# Fitting a minibinder helix to a bacterial Knr4/Smi1-like domain

The site on this bacterial Knr4/Smi1-like domain-containing protein posed a mixed chemical problem. Much of it lay in loops, where acidic and amide side chains sat among tyrosines and prolines. Covering such a surface displaces water from polar groups, a cost that a binder has to repay through its own contacts.

Target sequence: MPTPMSSLLEEVSRDHFPRPPATPEEIEEFEHRVGWPLDPDLRAFYLHCNGAELIKRLPNTPYRVLPLSKIVRARVAIYGEDDDQWGPASVYALCDVQDGNYVLVDVARQENDRYPLIDGYHEAWPDPKYCGSVANSFSEFLEQVLRTRRNLYWLGE

Starting minibinder, 78 residues: SDDDDEDVDPNSEEGKAMRKEIEETIEKIKEFVKENGMDEKETLKIVDAKRKTTNNPAELLFAVESRRTRIRYIQRLQ

Folding the sequences together gives this model.
Amino acid sequence: MPTPMSSLLEEVSRDHFPRPPATPEEIEEFEHRVGWPLDPDLRAFYLHCNGAELIKRLPNTPYRVLPLSKIVRARVAIYGEDDDQWGPASVYALCDVQDGNYVLVDVARQENDRYPLIDGYHEAWPDPKYCGSVANSFSEFLEQVLRTRRNLYWLGE
Amino acid sequence: SDDDDEDVDPNSEEGKAMRKEIEETIEKIKEFVKENGMDEKETLKIVDAKRKTTNNPAELLFAVESRRTRIRYIQRLQ
Repeated sequence: MPTPMSSLLEEVSRDHFPRPPATPEEIEEFEHRVGWPLDPDLRAFYLHCNGAELIKRLPNTPYRVLPLSKIVRARVAIYGEDDDQWGPASVYALCDVQDGNYVLVDVARQENDRYPLIDGYHEAWPDPKYCGSVANSFSEFLEQVLRTRRNLYWLGE
Repeated sequence: SDDDDEDVDPNSEEGKAMRKEIEETIEKIKEFVKENGMDEKETLKIVDAKRKTTNNPAELLFAVESRRTRIRYIQRLQ
């Protein structure tokens, strides 16, 4: 049984470094800017905190889930240009993993009304051979981060 | 990326200590790169970019260690 989003968010507040919540107005402004709605997991997350640093321990660099204002298309985050040659317009940088790469959200696809997350490896983006699946939803991603407490968990040991 | 740079006087004792710690970390990074067969030029580009957003030496080393993990994963895909 997947862990409820409410339980994951409680853990974020207890053990991690959430930013203050986004207001409904900030969410509306974001959705207007990007042209896609937050899915239910993302909406719950941003109403709880407008970004968070997860698994922060010295000397470790955290997962930095971005505030709404910092979410831009993957091609912009990686290449600095909003051009189709650098990847699809439907993929956005969601989490900075602090090594030059990102966890991305693909809003052109959905399973159970949730956007999948994919690996934004900057040296290969958008080649799907090297930029594979991170999670089928944001709640799955958040659960894996909190459960494993391991950086880059989708890459194996 | 959030810009954490404060206006620390680079010639103060605090500024000198920060510079020394970063230099020591860069030497550790060069050793790590050599031990792991990584490309020094490419790795130092990542470090330089990261230094624009953080002055925490531990974050620099972590970024390099994460790169090693990713390279090993990519090699397994080959």

All structures and binding outcomes here were predicted by a model, and none was measured in an assay. The starting design could not be placed on the target with confidence. Each trial was compared with the parent sequence, meaning the best design up to that point.

## The binder's third helix

Trial 1, D2E+A63F+R76Q, was predicted to bind more weakly than the start. It lengthened an acid in a loop near the binder's N terminus, added an aromatic ring to helix 3 and removed a positive charge farther along that helix. Neither design had a reliable pose, so contacts could not explain the result. The start remained the parent sequence.

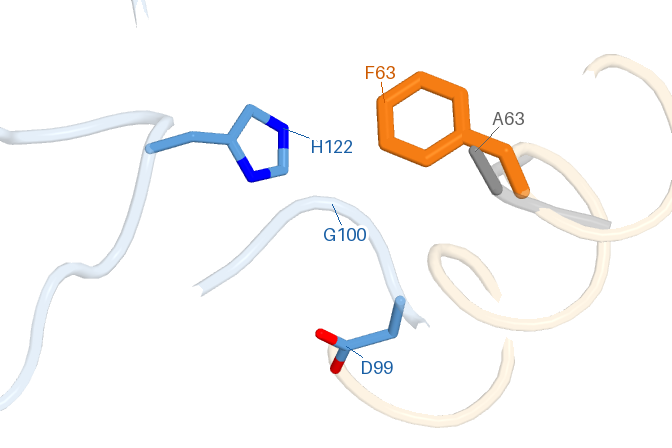
A63F near target D99, G100 and H122, with the old side chain in gray, the new one in orange and target residues in blue. Only one of the repeated predictions is pictured each time, with dashes for its possible hydrogen bonds; the text counts only contacts that most of the models share.

Trial 2, F62Y+S66M+T69R+I74M, was predicted to improve binding greatly. Helix 3, which carried all four substitutions, now had a defined place on the target. Binder Y62 lay against target P59, N60 and N151 and hydrogen-bonded to the asparagines, which a phenylalanine side chain cannot do. Binder M66 met target L152, while M74 rested on target Y121 and Y130. Binder R69 hydrogen-bonded to the backbone of target N151, L152 and G156, despite the nearby positive charge of target R150.

Longer side chains and added hydrogen-bond donors plausibly let the helix reach both nonpolar patches and exposed backbone, although no substitution could be credited alone. This design became the parent sequence.

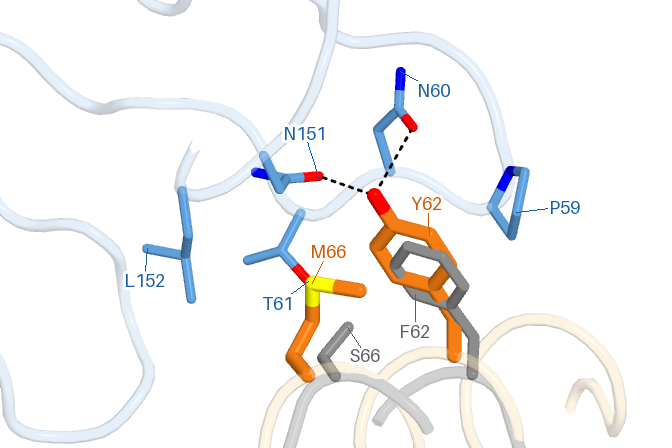
F62Y and S66M with target P59, N60, N151 and L152.

## Contacts around target N151, L152 and Y121

In trial 3, Y62L+R69D was computed to be highly unfavorable, and the model no longer settled on a pose. Leucine lacked the hydroxyl that binder Y62 had offered target N60 and N151. Aspartate at 69 might have attracted target R150, but it was short and could not donate arginine's hydrogen bonds. Those polar contacts, taken together, seemed to matter more than relieving the repulsion.

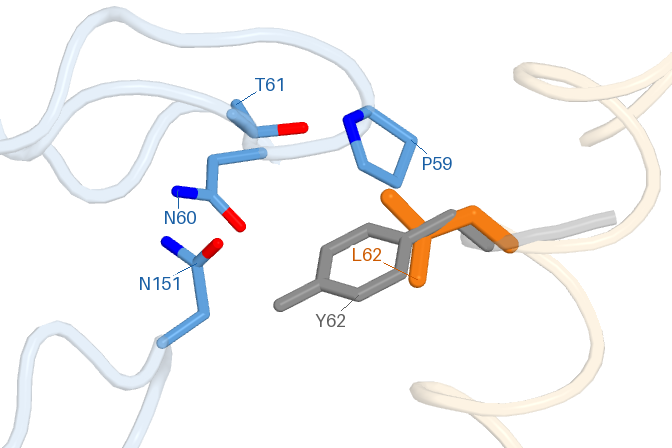
Y62L beside target P59, N60 and N151.

Trial 4 introduced K50R+A58L+M66E+R70E and was predicted to bind far worse, with no dependable placement. In the parent sequence, K50 on helix 2 hydrogen-bonded to target T61, A58 grazed target P59, and M66 covered target L152. Binder R70 formed a salt bridge with target D119 and lay along target N101, Y121 and L155. In that arrangement, one new glutamate would have faced a leucine and the other an aspartate, both likely mismatches.

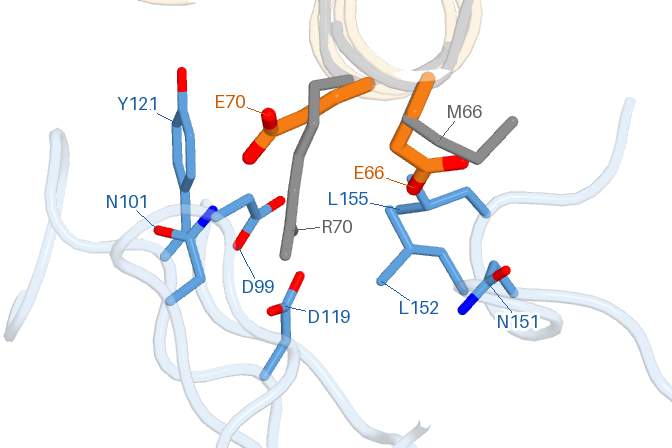
R70E and M66E with target D99, D119, Y121 and L152.

For Y62E+M66F+R67M, trial 5, the prediction was much weaker binding and an uncertain pose. The binder gave up the ring that had rested on target P59, N60 and N151, along with the charge behind R67's salt bridge to target E123. Phenylalanine kept position 66 nonpolar, but its fit against target L152 could not be judged amid those losses.

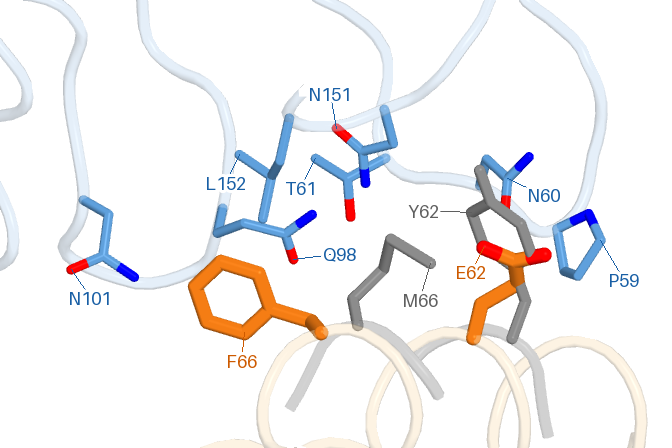
Y62E and M66F with target P59, N60, N151 and L152.

Trial 6, K50F+M66L+M74F+L77D, was predicted to impair binding severely and gave no trustworthy complex. Binder F50 could not reproduce lysine's hydrogen bond to target T61, and the flexible methionines on target L152, Y121 and Y130 became branched or rigid. L77D put a carboxylate where leucine had covered target Y130. Any of these could have contributed, and the trial 2 design remained the parent sequence.

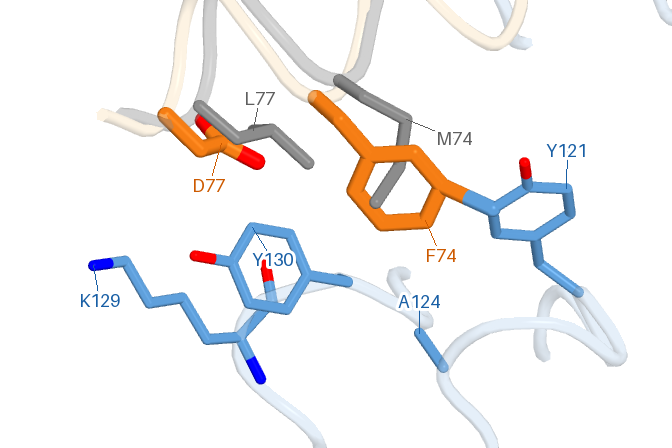
M74F and L77D near target Y121, K129 and Y130.

## The ends and middle of helix 3

Trial 7 made E59Q+Q78M, which was predicted to bind worse. Binder E59 had leaned on target L58, whereas Q59 lay against target P59 and hydrogen-bonded to its backbone. Just beyond the helix's other end, Q78 had sat against target Y130, which M78 only brushed. The loss there may have outweighed the new hydrogen bond, though the substitutions were not tested apart.

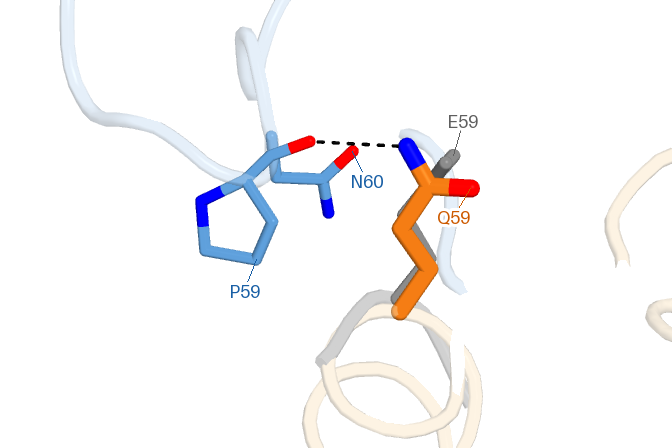
E59Q beside target P59 and N60.

E59A+R67K+L77S, in trial 8, was computed to be unfavorable. Binder K67 kept the salt bridge to target E123, and M66 gained contact with target N151. However, A59 only skimmed target L58 and P59, and S77 scarcely reached target K129 and Y130. Since E59 and L77 had made fuller contact, thinner packing at the helix ends was a reasonable explanation.

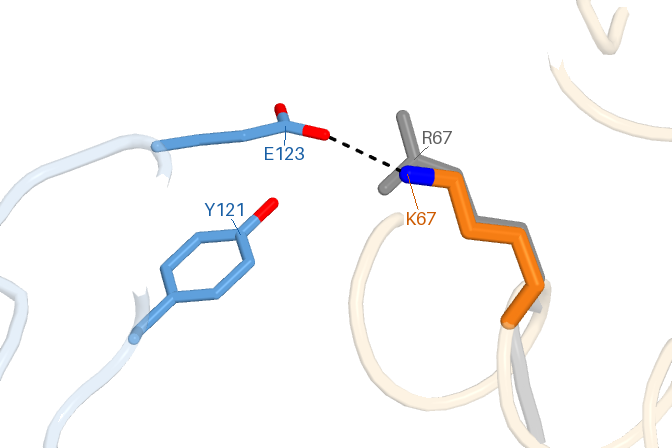
R67K with target Y121 and E123.

Trial 9, E59M+R70Q, was predicted to bind far more weakly, leaving the pose unresolved. Methionine replaced the glutamate next to target L58. Glutamine at binder position 70 could still form hydrogen bonds, but had neither arginine's reach nor its charge. Loss of the salt bridge to target D119 was a likely contributor, as in trial 4.

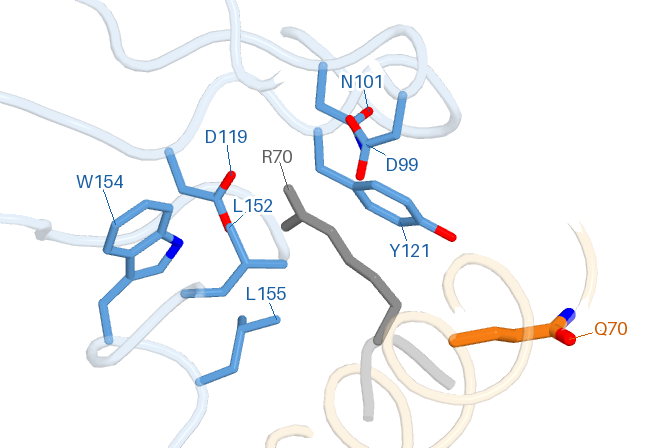
R70Q among target D99, N101, D119 and Y121.

With E59D+Y62W+R70L, trial 10 was predicted to impair binding sharply, and no convincing pose emerged. Binder D59 shortened the side chain beside target L58. Binder L70 offered nonpolar surface for target Y121 and L155 but no partner for target D119. Tryptophan kept position 62 aromatic, yet its larger ring and differently placed donor may have suited the target's asparagines poorly.

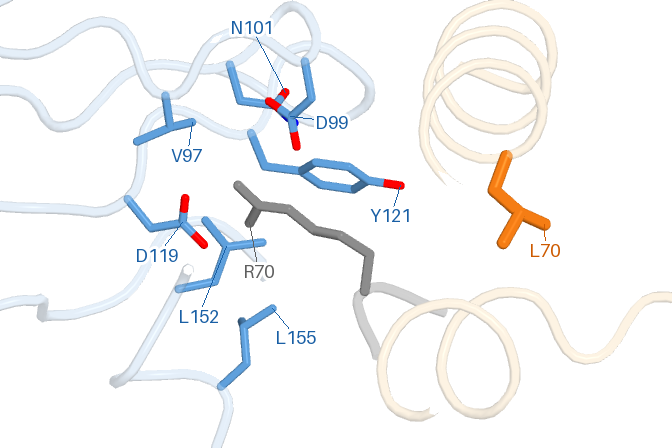
R70L among target N101, D119, Y121 and L155.

Trial 11 combined A58K+Y62W+R68M+L77F and was computed to be strongly unfavorable, without a reliable placement. Binder A58 and R68 had made only glancing contact with target P59 and E157, respectively, while L77 had rested on target Y130. Y62W had now accompanied a large loss even with R70 intact, although added bulk at 58 or 77 could also have been responsible.

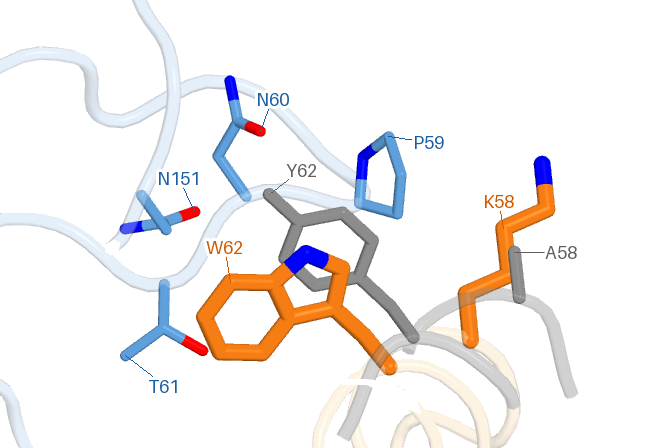
Y62W and A58K near target P59, N60 and N151.

In trial 12, E59L+R68H+R70G was predicted to bind much worse, and its position on the target was uncertain. The substitutions at 59 and 68 affected residues beside target L58 and E157. Glycine at 70 removed the whole side chain that had spanned target N101, D119, Y121 and L155, and it may also have loosened the helix.

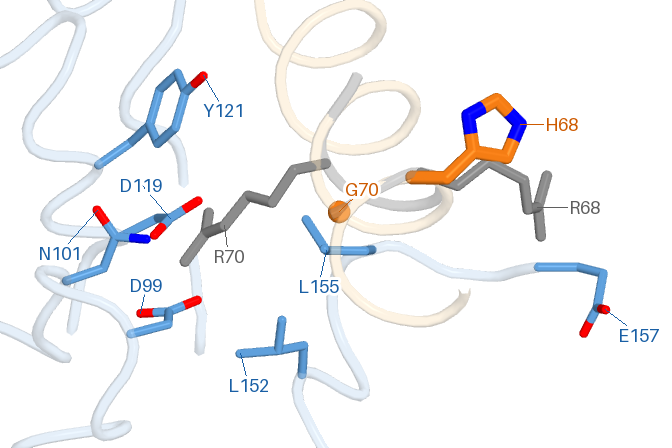
R70G and R68H with target D119, Y121, L155 and E157.

Trial 13, P10D+R69Y+M74E, gave far weaker predicted binding and no credible pose. Binder P10 lay in a loop without lasting target contact. Tyrosine at 69 was unlikely to reproduce arginine's hydrogen bonds to the target backbone, and E74 brought a charge to the spot where methionine had covered target Y121 and Y130. The parent sequence was still that of trial 2.

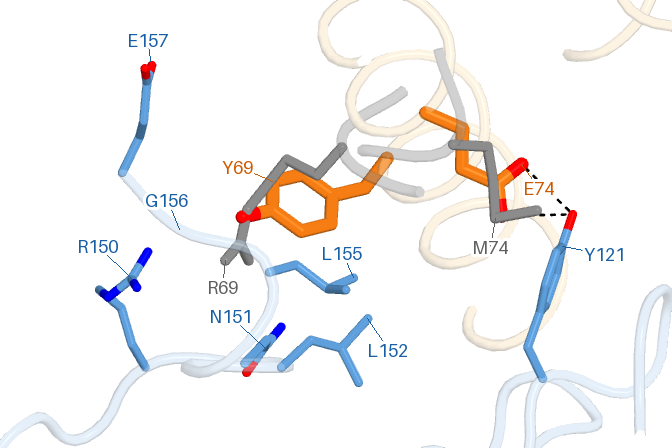
R69Y and M74E with target Y121, R150, N151, L152 and G156.

## The target's D99 loop and L155 helix

Trial 14, M18Q+E59N+A63V, was predicted to bind more tightly. Binder V63 reached target D99, where alanine had made no consistent contact. Binder N59 only grazed target P59, replacing the contact with target L58, and position 18 in helix 1 had no steady partner before or after.

Neighboring contacts shifted too. Binder K50 traded its hydrogen bond to target T61 for one to the backbone of target Q98, and A58 settled against target P59. Binder Y62 lost its packing on target P59 and its hydrogen bond to target N60, but bonded to the backbone of target V97. The gain may have reflected closer seating against the D99 loop, and all three substitutions were carried forward.

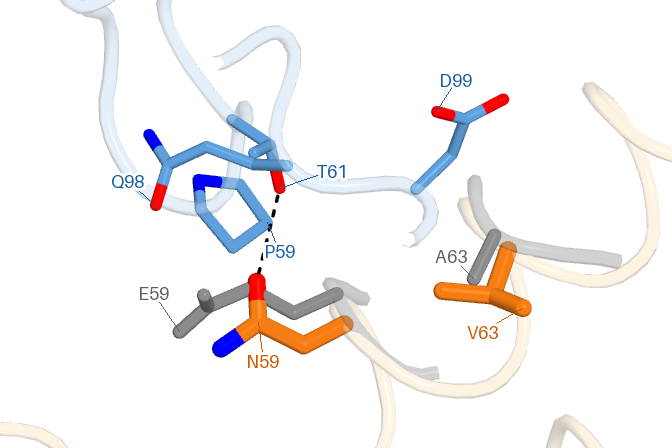
E59N and A63V with target P59, T61, Q98 and D99.

Trial 15, R70E+Y73F+R76L+L77R, was computed to be very unfavorable and could not be placed reliably. In the parent sequence, R70 now formed salt bridges with target D99 and D119, so glutamate there would probably have been repelled. Binder R76 had paired with target E157 and hydrogen-bonded to the backbone of target L155, roles a leucine side chain could not fill. The variant also removed the hydroxyl from Y73, which lay on target L155, and put a charge beside target Y130. It was not kept.

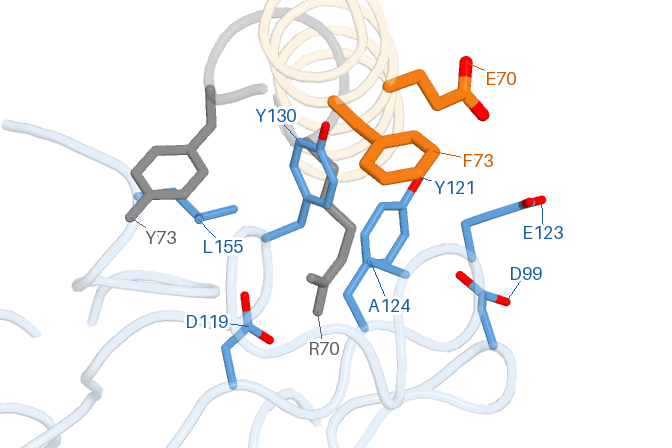
R70E and Y73F with target D99, D119, Y121 and L155.

E42A+Y73K, in trial 16, was predicted to improve binding. Binder K73 preserved tyrosine's contact with target L155 and added a hydrogen bond to the backbone of target W154, while R70 regained contact with target L155. Lysine plausibly suited this spot by combining a nonpolar stem with a donor at its tip. Position 42 in helix 2 had no persistent target contact in either form, though an indirect effect remained possible. Both substitutions were kept.

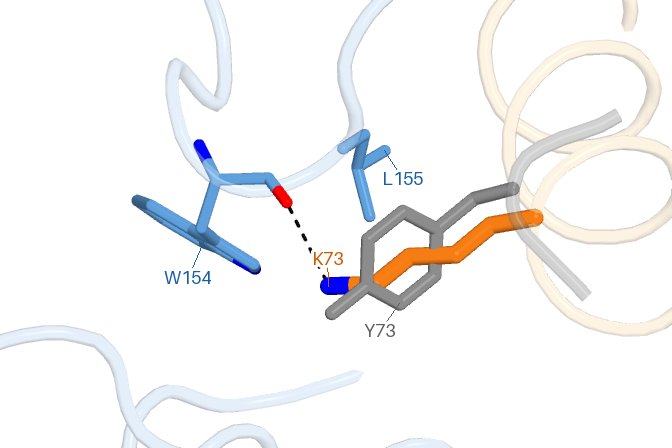
Y73K beside target W154 and L155.

## The interface as a whole

The best design came from trial 16 and carried M18Q+E42A+E59N+F62Y+A63V+S66M+T69R+Y73K+I74M. It had a confidently modelled interface and was predicted to bind far better than the start.

Final sequence: SDDDDEDVDPNSEEGKAQRKEIEETIEKIKEFVKENGMDEKATLKIVDAKRKTTNNPANLLYVVEMRRRRIRKMQRLQ

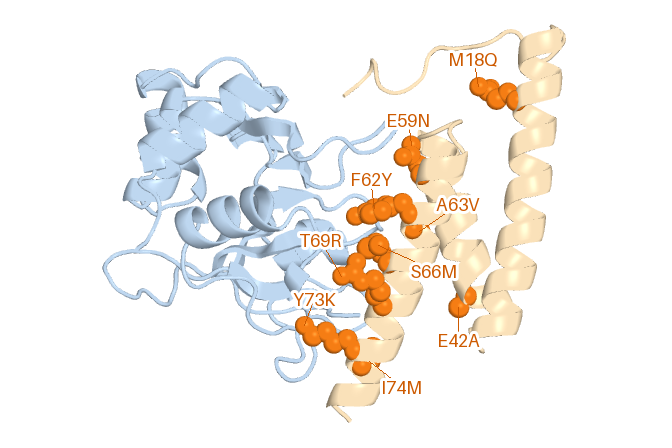
The whole final complex, with the target in pale blue, the binder in pale orange and side chains that differ from the start as orange spheres.

The predictions favored a helix presenting long, basic side chains among nonpolar ones, although substitutions always came in groups and individual preferences remained inferences. Binder R70 paired with target D99 and D119, and R67 with target E123. Binder K50, Y62, R69, K73 and R76 supplied hydrogen bonds to the target backbone. For packing, the favored binder had tyrosine at 62, valine at 63, methionine at 66 against target L152, and M74, L77 and Q78 over the target's Y121 and Y130 patch.

The predictions disfavored every combination that replaced binder Y62, R69 or R70, put an acid at 66, 74 or 77, or thinned the packing on target Y130. They favored positive charge toward the target's carboxylates, donors toward its exposed backbone, and flexible nonpolar surface against its leucines and tyrosines.